Editing a minibinder against the edge of a PurS sheet

An exposed β-strand beside a helix poses a mixed chemical problem. The strand offers backbone hydrogen bonds that require a well-aligned partner, while the surface around it mingles nonpolar side chains with charged ones that are costly to bury. The site here, on phosphoribosylformylglycinamidine synthase subunit PurS from Lactobacillales, was of this kind. All structures and binding effects described below were computed, not measured.

Target sequence: MYLAKIKVTYKPSVLDPQGEVIKSALHRLDYETVEQVIQGKYFEVRLSADSLAAANGLVESMTEALLINQNTETYNYTVEEVEA

Starting 90-residue minibinder: GRHMSEKDKKIMQKVVGKKTLIKITEEMKKFSSDFSPGEFVNIIFKKDGKKYALVHIFLPGELILELLEEGELIAELFAKNFDELLDFLQ

This is the structural model for those sequences.
């Protein structure tokens, strides 16, 4: 049994208005070292696979097919083996 | 399982600062009504020449706080909500 943790964000060329609002609020609280605030979607997917390599391939395939709009979004992920 | 780790709290406090971590968490609590379960917010900052991310992940009945150093997860706290997280952070 595997657990995939997937973070989806807009590509850098796409506006993130809520991220800019939070960044501004933090700057007003004197946290000027905050360079960027990014909002995104988080998915946890439990899946069966024959190996970690197979699990990685399944996660990439389904994420690109189902979880992101490849025109506007990018993602990163981790996969770990877990007990069912 | 998922729990509030004292070790990971100390890592976060060392990098972010205890007062700063509490104040950021209080501010994020004010924004929390703007987010649905399945959303996250990634606050990116630099310290001592390294790039960090402080990540708030909103899930049904759960709030995950992560600290990444140069893209690598170095600390993670699992709370039921912001009040529990704030109590733990002091």
């Amino acid at each position: 049994m595997y657990l995939a943790k997937i973070k989806v964000t807009y590509k850098p060329s796409v506006l993130d208005p809520q991220g800019e609002v939070i960044k501004s609020a933090l700057h007003r609280l004197d946290y000027e070292t905050v360079e960027q605030v990014i909002q995104g979607k988080y998915f946890e997917v439990r899946l069966s696979a024959d190996s970690l390599a197979a699990a990685n391939g399944l996660v990439e395939s389904m994420t690109e097919a189902l979880l992101i709009n490849q025109n506007t979004e990018t993602y990163n992920y981790t996969v770990e083996e877990v007990e069912a | 399982g998922r729990h509030m780790s004292e070790k990971d709290k100390k890592i976060m406090q060392k990098v972010v600062g205890k007062k700063t971590l509490i104040k950021i968490t209080e501010e994020m609590k004010k924004f929390s009504s703007d987010f649905s379960p399945g959303e996250f917010v990634n606050i990116i900052f630099k310290k001592d020449g390294k790039k960090y991310a402080l990540v708030h992940i909103f899930l049904p009945g759960e709030l995950i706080l992560e600290l990444l150093e140069e893209g690598e997860l170095i600390a993670e706290l699992f709370a039921k909500n912001f009040d529990e997280l704030l109590d733990f952070l002091q």

In the starting model, the binder's first strand paired with the target backbone between Glu35 and Tyr42. Its second helix lay against target Ile22, Ala25, Leu26, Leu29 and Tyr31. Each step applied script-chosen edits to the reference, meaning the best design so far, and was judged against it. Edits always refer to binder positions.

1. F35E replaced a loop phenylalanine that rested against target Gln18, Ile22 and Gln39. The edit was predicted to be neutral and was not kept. Glutamate found no lasting partner, and binder Asp34 lost its hydrogen bond to target Gln18, suggesting that these contacts contributed little on balance.

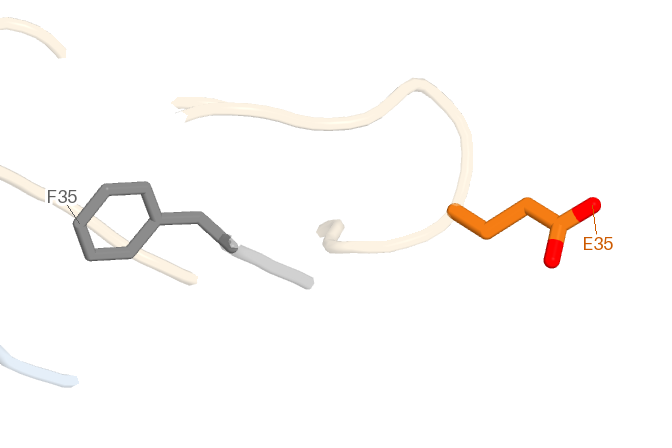
The F35E site, with the old binder laid onto the new pose, the old side chain gray and the new one orange; target residues, blue in other close-ups, are too distant to appear. Only one of the repeated predictions is pictured each time, with dashes for its possible hydrogen bonds; the text follows the consensus of the predictions, so the two can differ.

2. F40M changed a first-strand residue lying against target Lys7, Thr9, Gly40, Lys41 and Tyr42. Predicted affinity rose, and this design became the reference. Methionine kept the backbone hydrogen bond to target Gly40 and all the packing except that with Thr9, while binder Asn42 gained a hydrogen bond to the backbone of target Ile38. A flexible, unbranched side chain may have settled onto the sheet more easily than a ring.

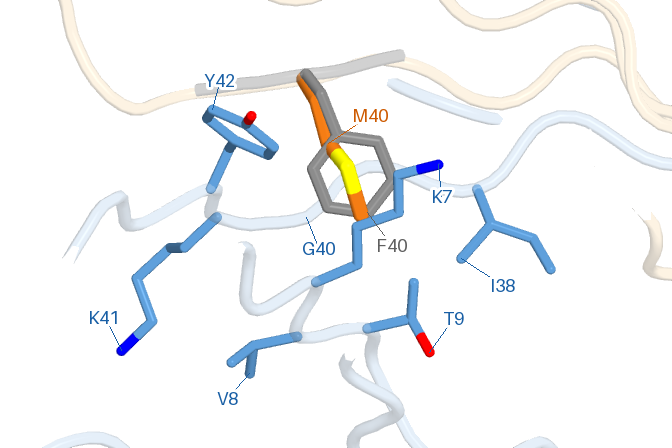
F40M with target Lys7, Thr9, Gly40, Lys41 and Tyr42.

3. E27D shortened a second-helix glutamate that touched target Ala25, Leu26 and Leu29. Predicted binding was essentially unchanged, so the reference stood. Aspartate touched target Leu29 and hydrogen-bonded to Tyr31, and binder Lys23 formed hydrogen bonds to both. Binder Ile24, Met28 and Phe31 each lost some nonpolar contact, which may have offset the polar gains.

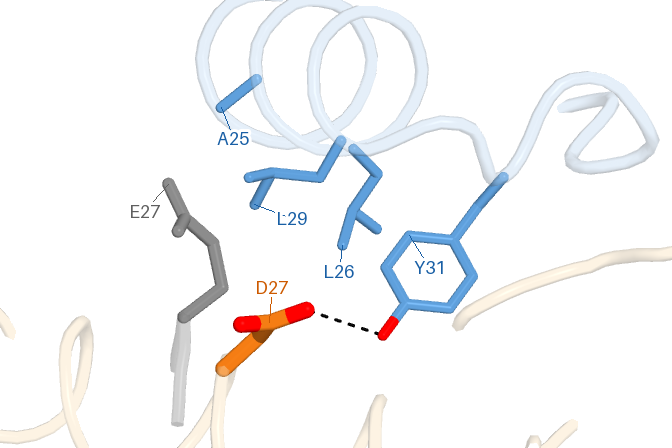
E27D with target Ala25, Leu26, Leu29 and Tyr31.

4. I57L/L68F altered a second-strand isoleucine lying on target Tyr42 and a third-strand leucine that grazed target Lys7. The pair was predicted to impair binding and was dropped. Binder Leu57 reached target Lys7 as well as Tyr42, while the new phenylalanine stayed marginal. The binder's second helix lost contacts with target Ile22, Ala25 and Leu26, a possible cost that could not be assigned to either edit.

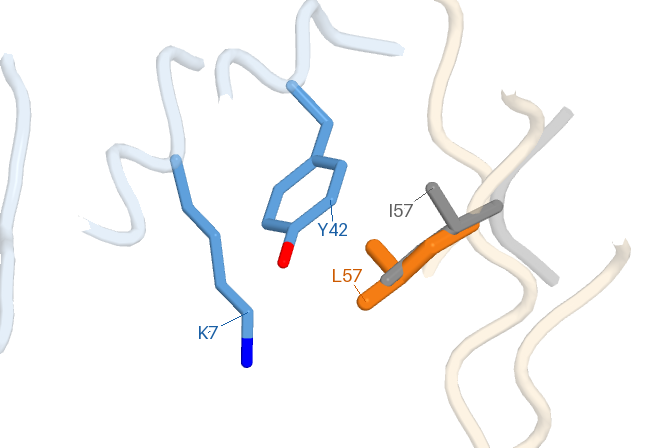
I57L with target Lys7 and Tyr42.

5. V16L/N42I changed a first-helix valine with no persistent target contact and a first-strand asparagine that touched target Ile38, hydrogen-bonding to it through both backbone and side chain. Together the edits were predicted to stabilize the complex, and both were carried forward. Binder Leu16 stayed off the interface, and Ile42 retained only the backbone bond in this model. Isoleucine favors strands and leucine favors helices, so the binder's own fold may have benefited, although neither edit was tested alone.

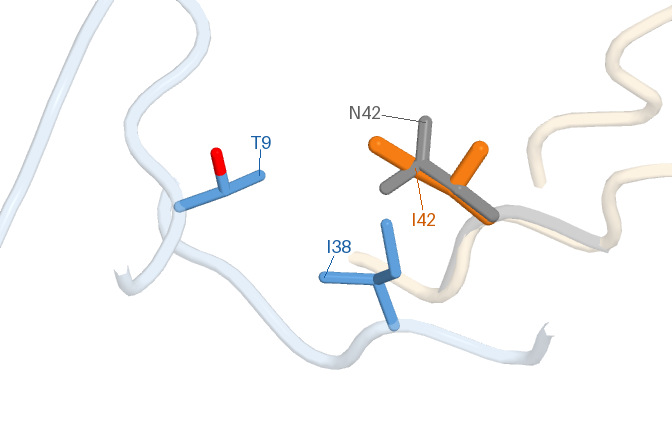
N42I with target Thr9 and Ile38.

6. E27D was applied to the new reference, where the glutamate still touched target Ala25, Leu26 and Leu29. This time predicted binding was stronger, and the edit was kept. Aspartate again hydrogen-bonded to target Tyr31, and binder Lys23 bonded to that tyrosine and the backbone of target Leu29, at the expense of some helix packing. The shorter side chain may have let this polar network form. Since the contacts resembled those in step 3, they did not explain why the outcome depended on the background.

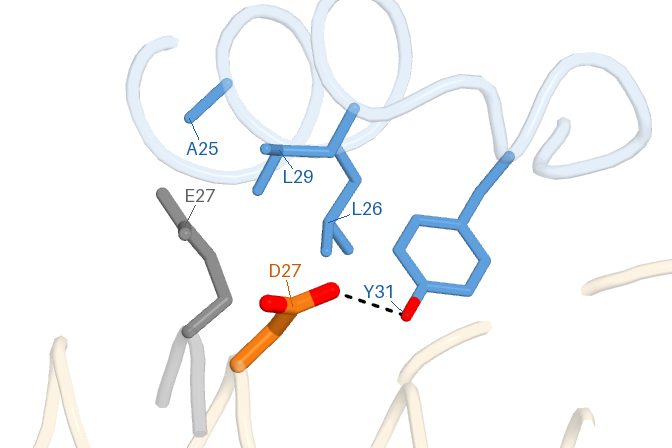
E27D beside target Ala25, Leu26, Leu29 and Tyr31.

7. I44L changed a first-strand residue that leaned on target Gln36 and paired with the backbone of Glu35 and Gln36. With predicted affinity about level, the reference stayed. Leucine preserved these contacts, as one might expect where much of the interaction runs through the main chain. A new salt bridge from binder Lys46 to target Glu35 brought no evident advantage.

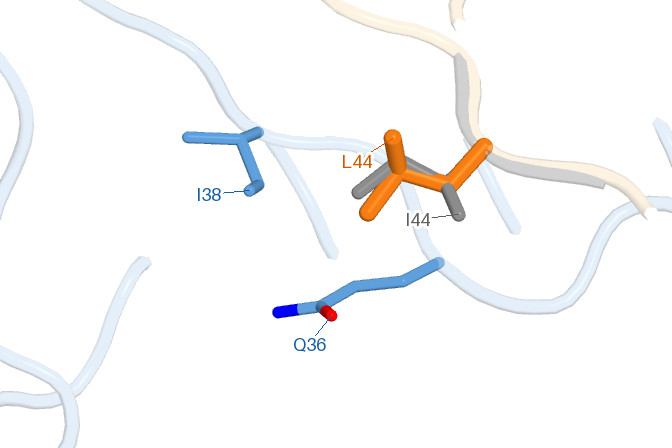
I44L with target Gln36 and Ile38.

8. F45I replaced a first-strand phenylalanine in only glancing contact with target Thr33, Val34 and Glu35. The edit was predicted to be strongly deleterious and was discarded. Isoleucine met target Thr33, and binder Lys46 gained a backbone bond there, but binder Lys23 lost its bond to target Leu29 and binder Ile42 its packing with target Ile38. The ring may have supported the binder's own structure, holding strand and helix in position.

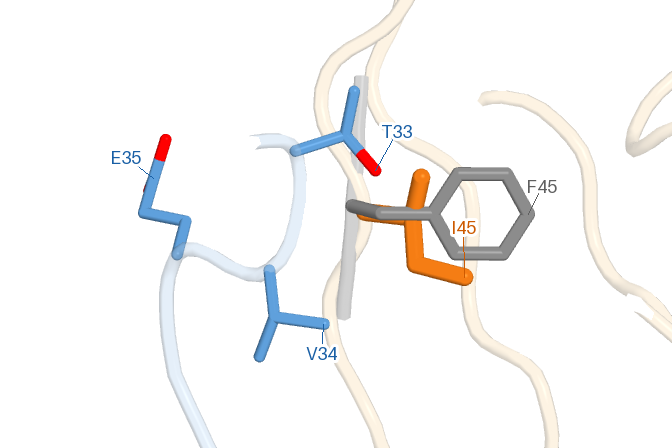
F45I with target Thr33, Val34 and Glu35.

9. D34Q changed an aspartate at the end of the second helix that now only brushed target Gln18. The predicted effect was neutral, and the edit was left behind. Glutamine made no consistent target contact, suggesting a peripheral position.

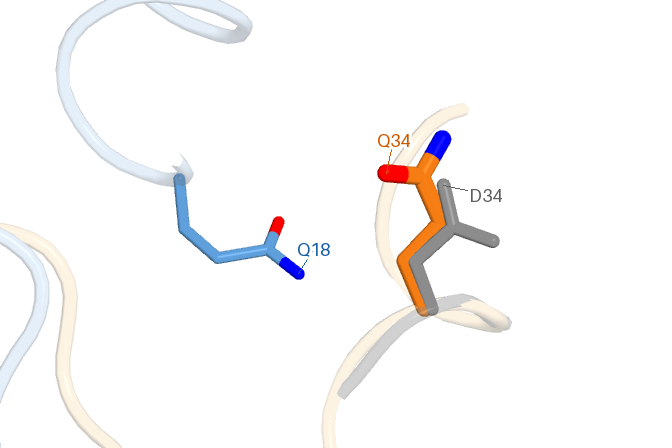
D34Q with target Gln18.

10. E76Q removed the charge from a fourth-strand glutamate just within reach of target Lys5. Predicted binding hardly moved, and the reference was retained. Glutamine remained equally marginal, so the opposite charges had probably been too loosely associated to matter.

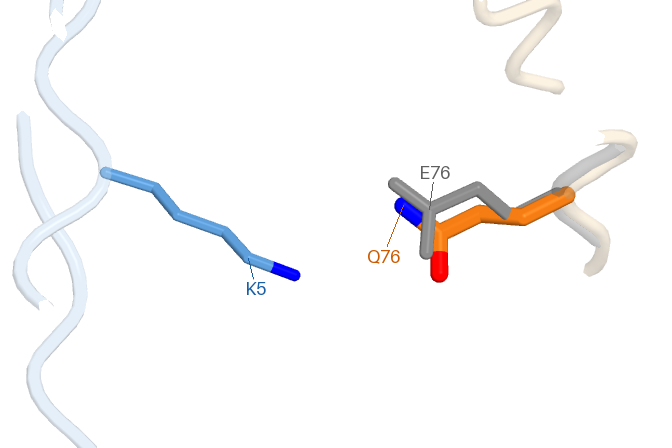
E76Q with target Lys5.

11. G71N added a side chain at a loop position with no sustained target contact. The edit was predicted to be beneficial and entered the reference. Asparagine did not engage the target either, so the contacts offered no explanation, though an effect on the loop's shape was possible.

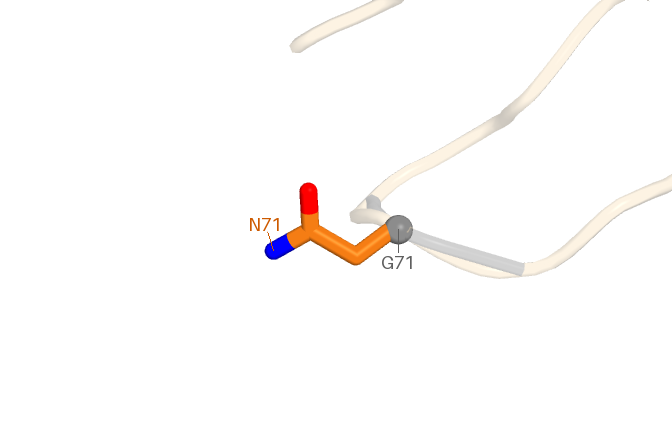
G71N, with no target residue near enough to be drawn.

12. D27E/M40F restored two starting residues. The aspartate had engaged target Leu29 and Tyr31, and the methionine target Lys7 and Gly40 through Tyr42. Predicted affinity fell sharply, and the pair was rejected. Phenylalanine added contacts with target Val8 and Thr9, and some helix packing returned, but the hydrogen bonds from binder positions 23 and 27 disappeared. Losing that network was a plausible cause, though this step did not separate the edits.

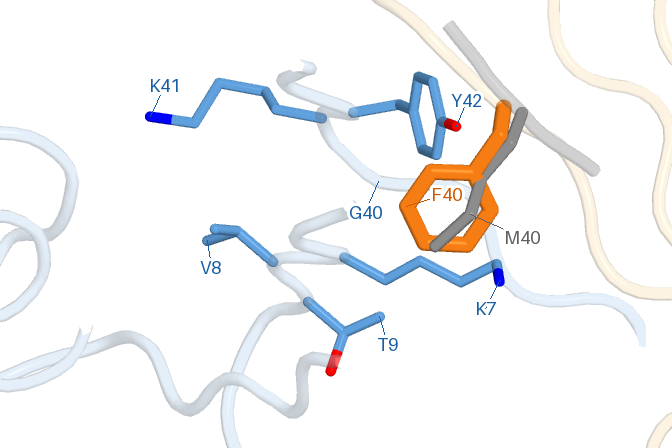
M40F with target Lys7, Val8, Thr9, Gly40, Lys41 and Tyr42.

13. E39D shortened a first-strand glutamate that hydrogen-bonded to target Gln39. It was predicted to be neutral and was not adopted. Aspartate only skimmed target Gln39 and Gly40, and binder Met40 lost contact with target Tyr42. The hydrogen bond seemed dispensable, as is common where water can substitute.

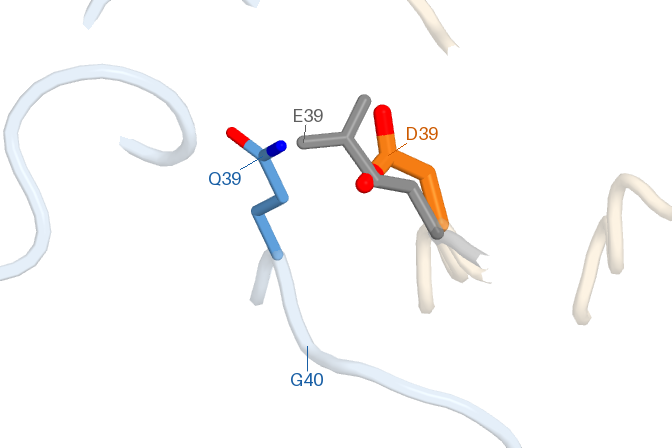
E39D with target Gln39 and Gly40.

14. M40F/I42E replaced the methionine lying against target Lys7 and Gly40 through Tyr42, and the isoleucine on target Ile38. Predicted binding stayed about the same, as did the reference. Phenylalanine added target Thr9, while glutamate kept the backbone bond to target Ile38 but lost the packing. Binder Ile44 picked up that contact, perhaps compensating. The tolerance of phenylalanine here hinted that D27E mattered in step 12, although I42E could have masked a penalty.

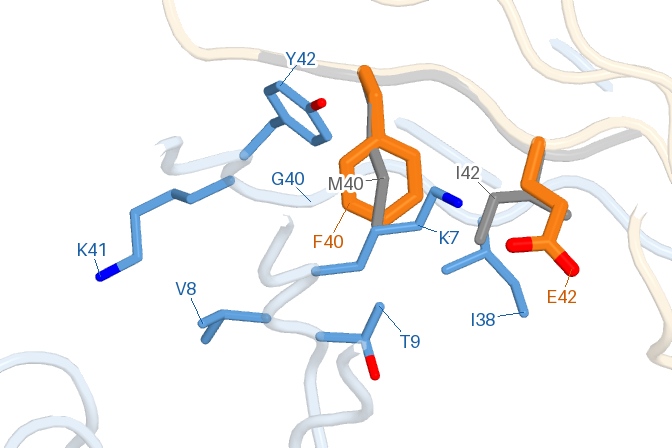
M40F/I42E with target Lys7, Thr9, Ile38, Gly40, Lys41 and Tyr42.

15. F31M exchanged a second-helix ring that sat against target Ile22 and Ala25. Predicted affinity held steady, and the edit was not kept. Methionine contacted target Leu26 instead, so one nonpolar contact apparently stood in for the others.

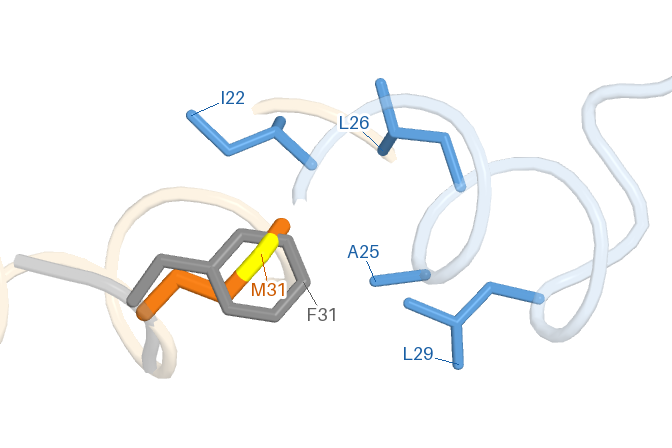
F31M with target Ile22, Ala25, Leu26 and Leu29.

16. K23E/D27A changed the lysine hydrogen-bonded to target Leu29 and Tyr31 and the aspartate bonded to that same tyrosine. The pair was predicted to destabilize the complex and was dropped. Glutamate still bonded to target Tyr31 but not to the Leu29 backbone, and alanine made only faint contacts. Binder Ile24 also lost its backbone bond to the tyrosine. A carboxylate cannot replace lysine as a donor, and alanine has no polar side chain, so either edit could have eroded the network.

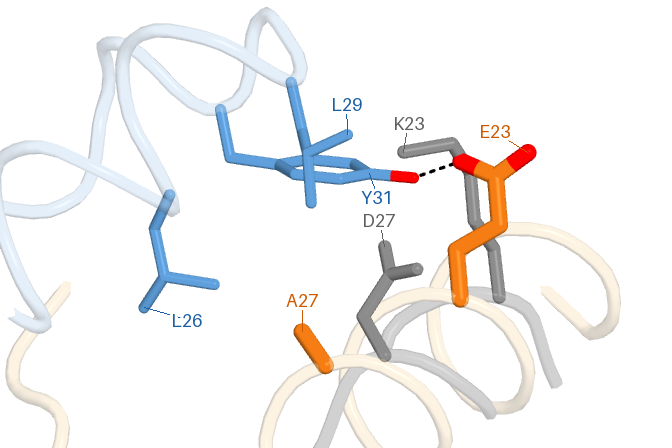
K23E/D27A with target Leu26, Leu29 and Tyr31.

17. M40W put tryptophan where methionine touched target Lys7, Gly40, Lys41 and Tyr42. Predicted binding was much weaker, so methionine stayed. Tryptophan kept those contacts, reached target Thr9 and hydrogen-bonded to the backbone of target Val8 and Lys41, while binder Val41 lost contact with target Ile22. Despite its extra interactions, the indole may have been too bulky for the strand to sit well.

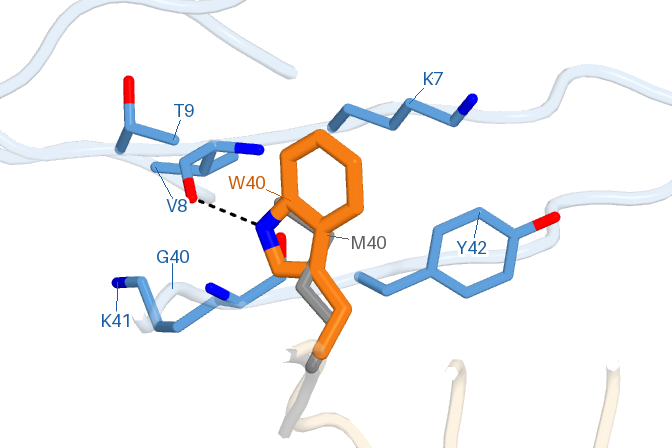
M40W with target Lys7, Val8, Thr9, Gly40, Lys41 and Tyr42.

18. F35Y/E66D altered the loop phenylalanine on target Ile22 and a third-strand glutamate salt-bridged to target Lys7. The combination was predicted to impair binding severely and was discarded. Both interactions survived, so the contacts did not account for the result. A poorly accommodated hydroxyl or a strained salt bridge was conceivable, but neither edit was isolated.

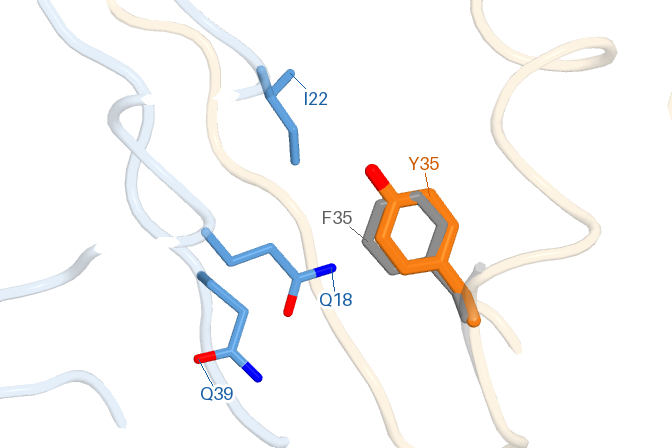
F35Y with target Gln18, Ile22 and Gln39.

19. E39H replaced the first-strand glutamate hydrogen-bonded to target Gln39. Predicted affinity fell, and the reference remained. Histidine kept the bond and added packing against that glutamine, while binder Met40 lost contact with target Tyr42. The same loss accompanied the neutral E39D, so the ring's shape or the missing negative charge was a likelier cause.

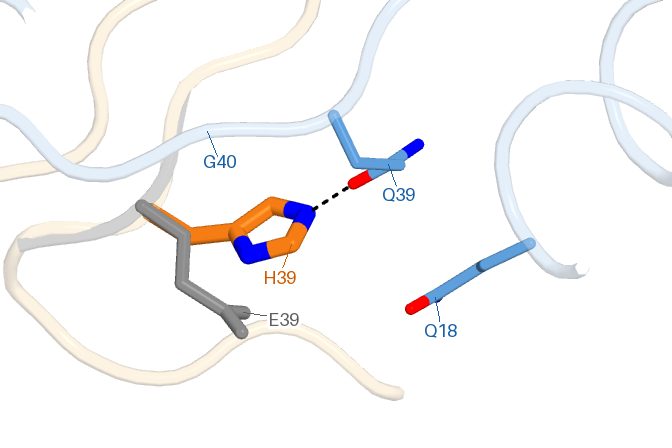
E39H with target Gln18, Gln39 and Gly40.

The best design was the reference established in step 11, carrying V16L/E27D/F40M/N42I/G71N. Its predicted binding was much stronger than that of the starting design, and its interface was modelled with confidence.

Final sequence: GRHMSEKDKKIMQKVLGKKTLIKITEDMKKFSSDFSPGEMVIIIFKKDGKKYALVHIFLPGELILELLEENELIAELFAKNFDELLDFLQ

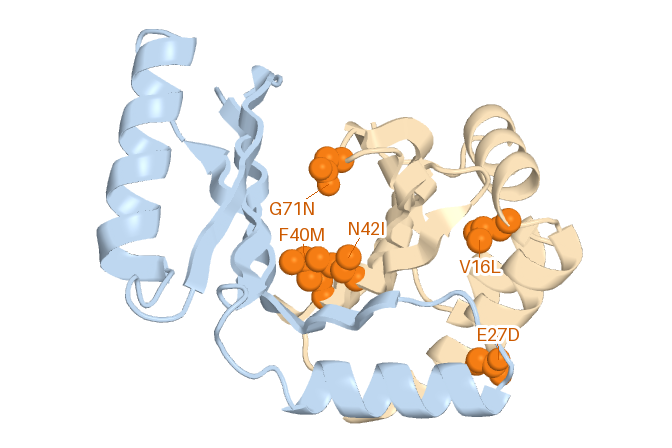
The final complex, with the target pale blue, the binder pale orange and side chains that differ from the start as orange spheres.

The predictions favored a binder whose positions 38, 40, 42 and 44 paired through the backbone with the target's exposed strand. At binder position 40 they preferred flexible methionine, with phenylalanine tolerated in one combination. Position 44 accepted isoleucine or leucine, and position 39 either acidic residue. Nonpolar binder Val41 and Ile43 faced the target helix, binder Ile57 and Leu59 covered target Tyr42, and binder Glu66 paired with target Lys7, though none of these was tested alone.

Around target Leu29 and Tyr31, the predictions favored a hydrogen-bond network from a lysine at binder position 23 and a short aspartate at 27, once V16L/N42I was present. Away from the interface, they preferred asparagine to glycine at binder position 71. They disfavored tryptophan at 40, histidine at 39 and isoleucine in place of the ring at 45, as well as the pairs K23E/D27A, D27E/M40F, I57L/L68F and F35Y/E66D. Overall, they favored a well-seated strand and an intact polar network at the end of the target helix over simply adding contacts.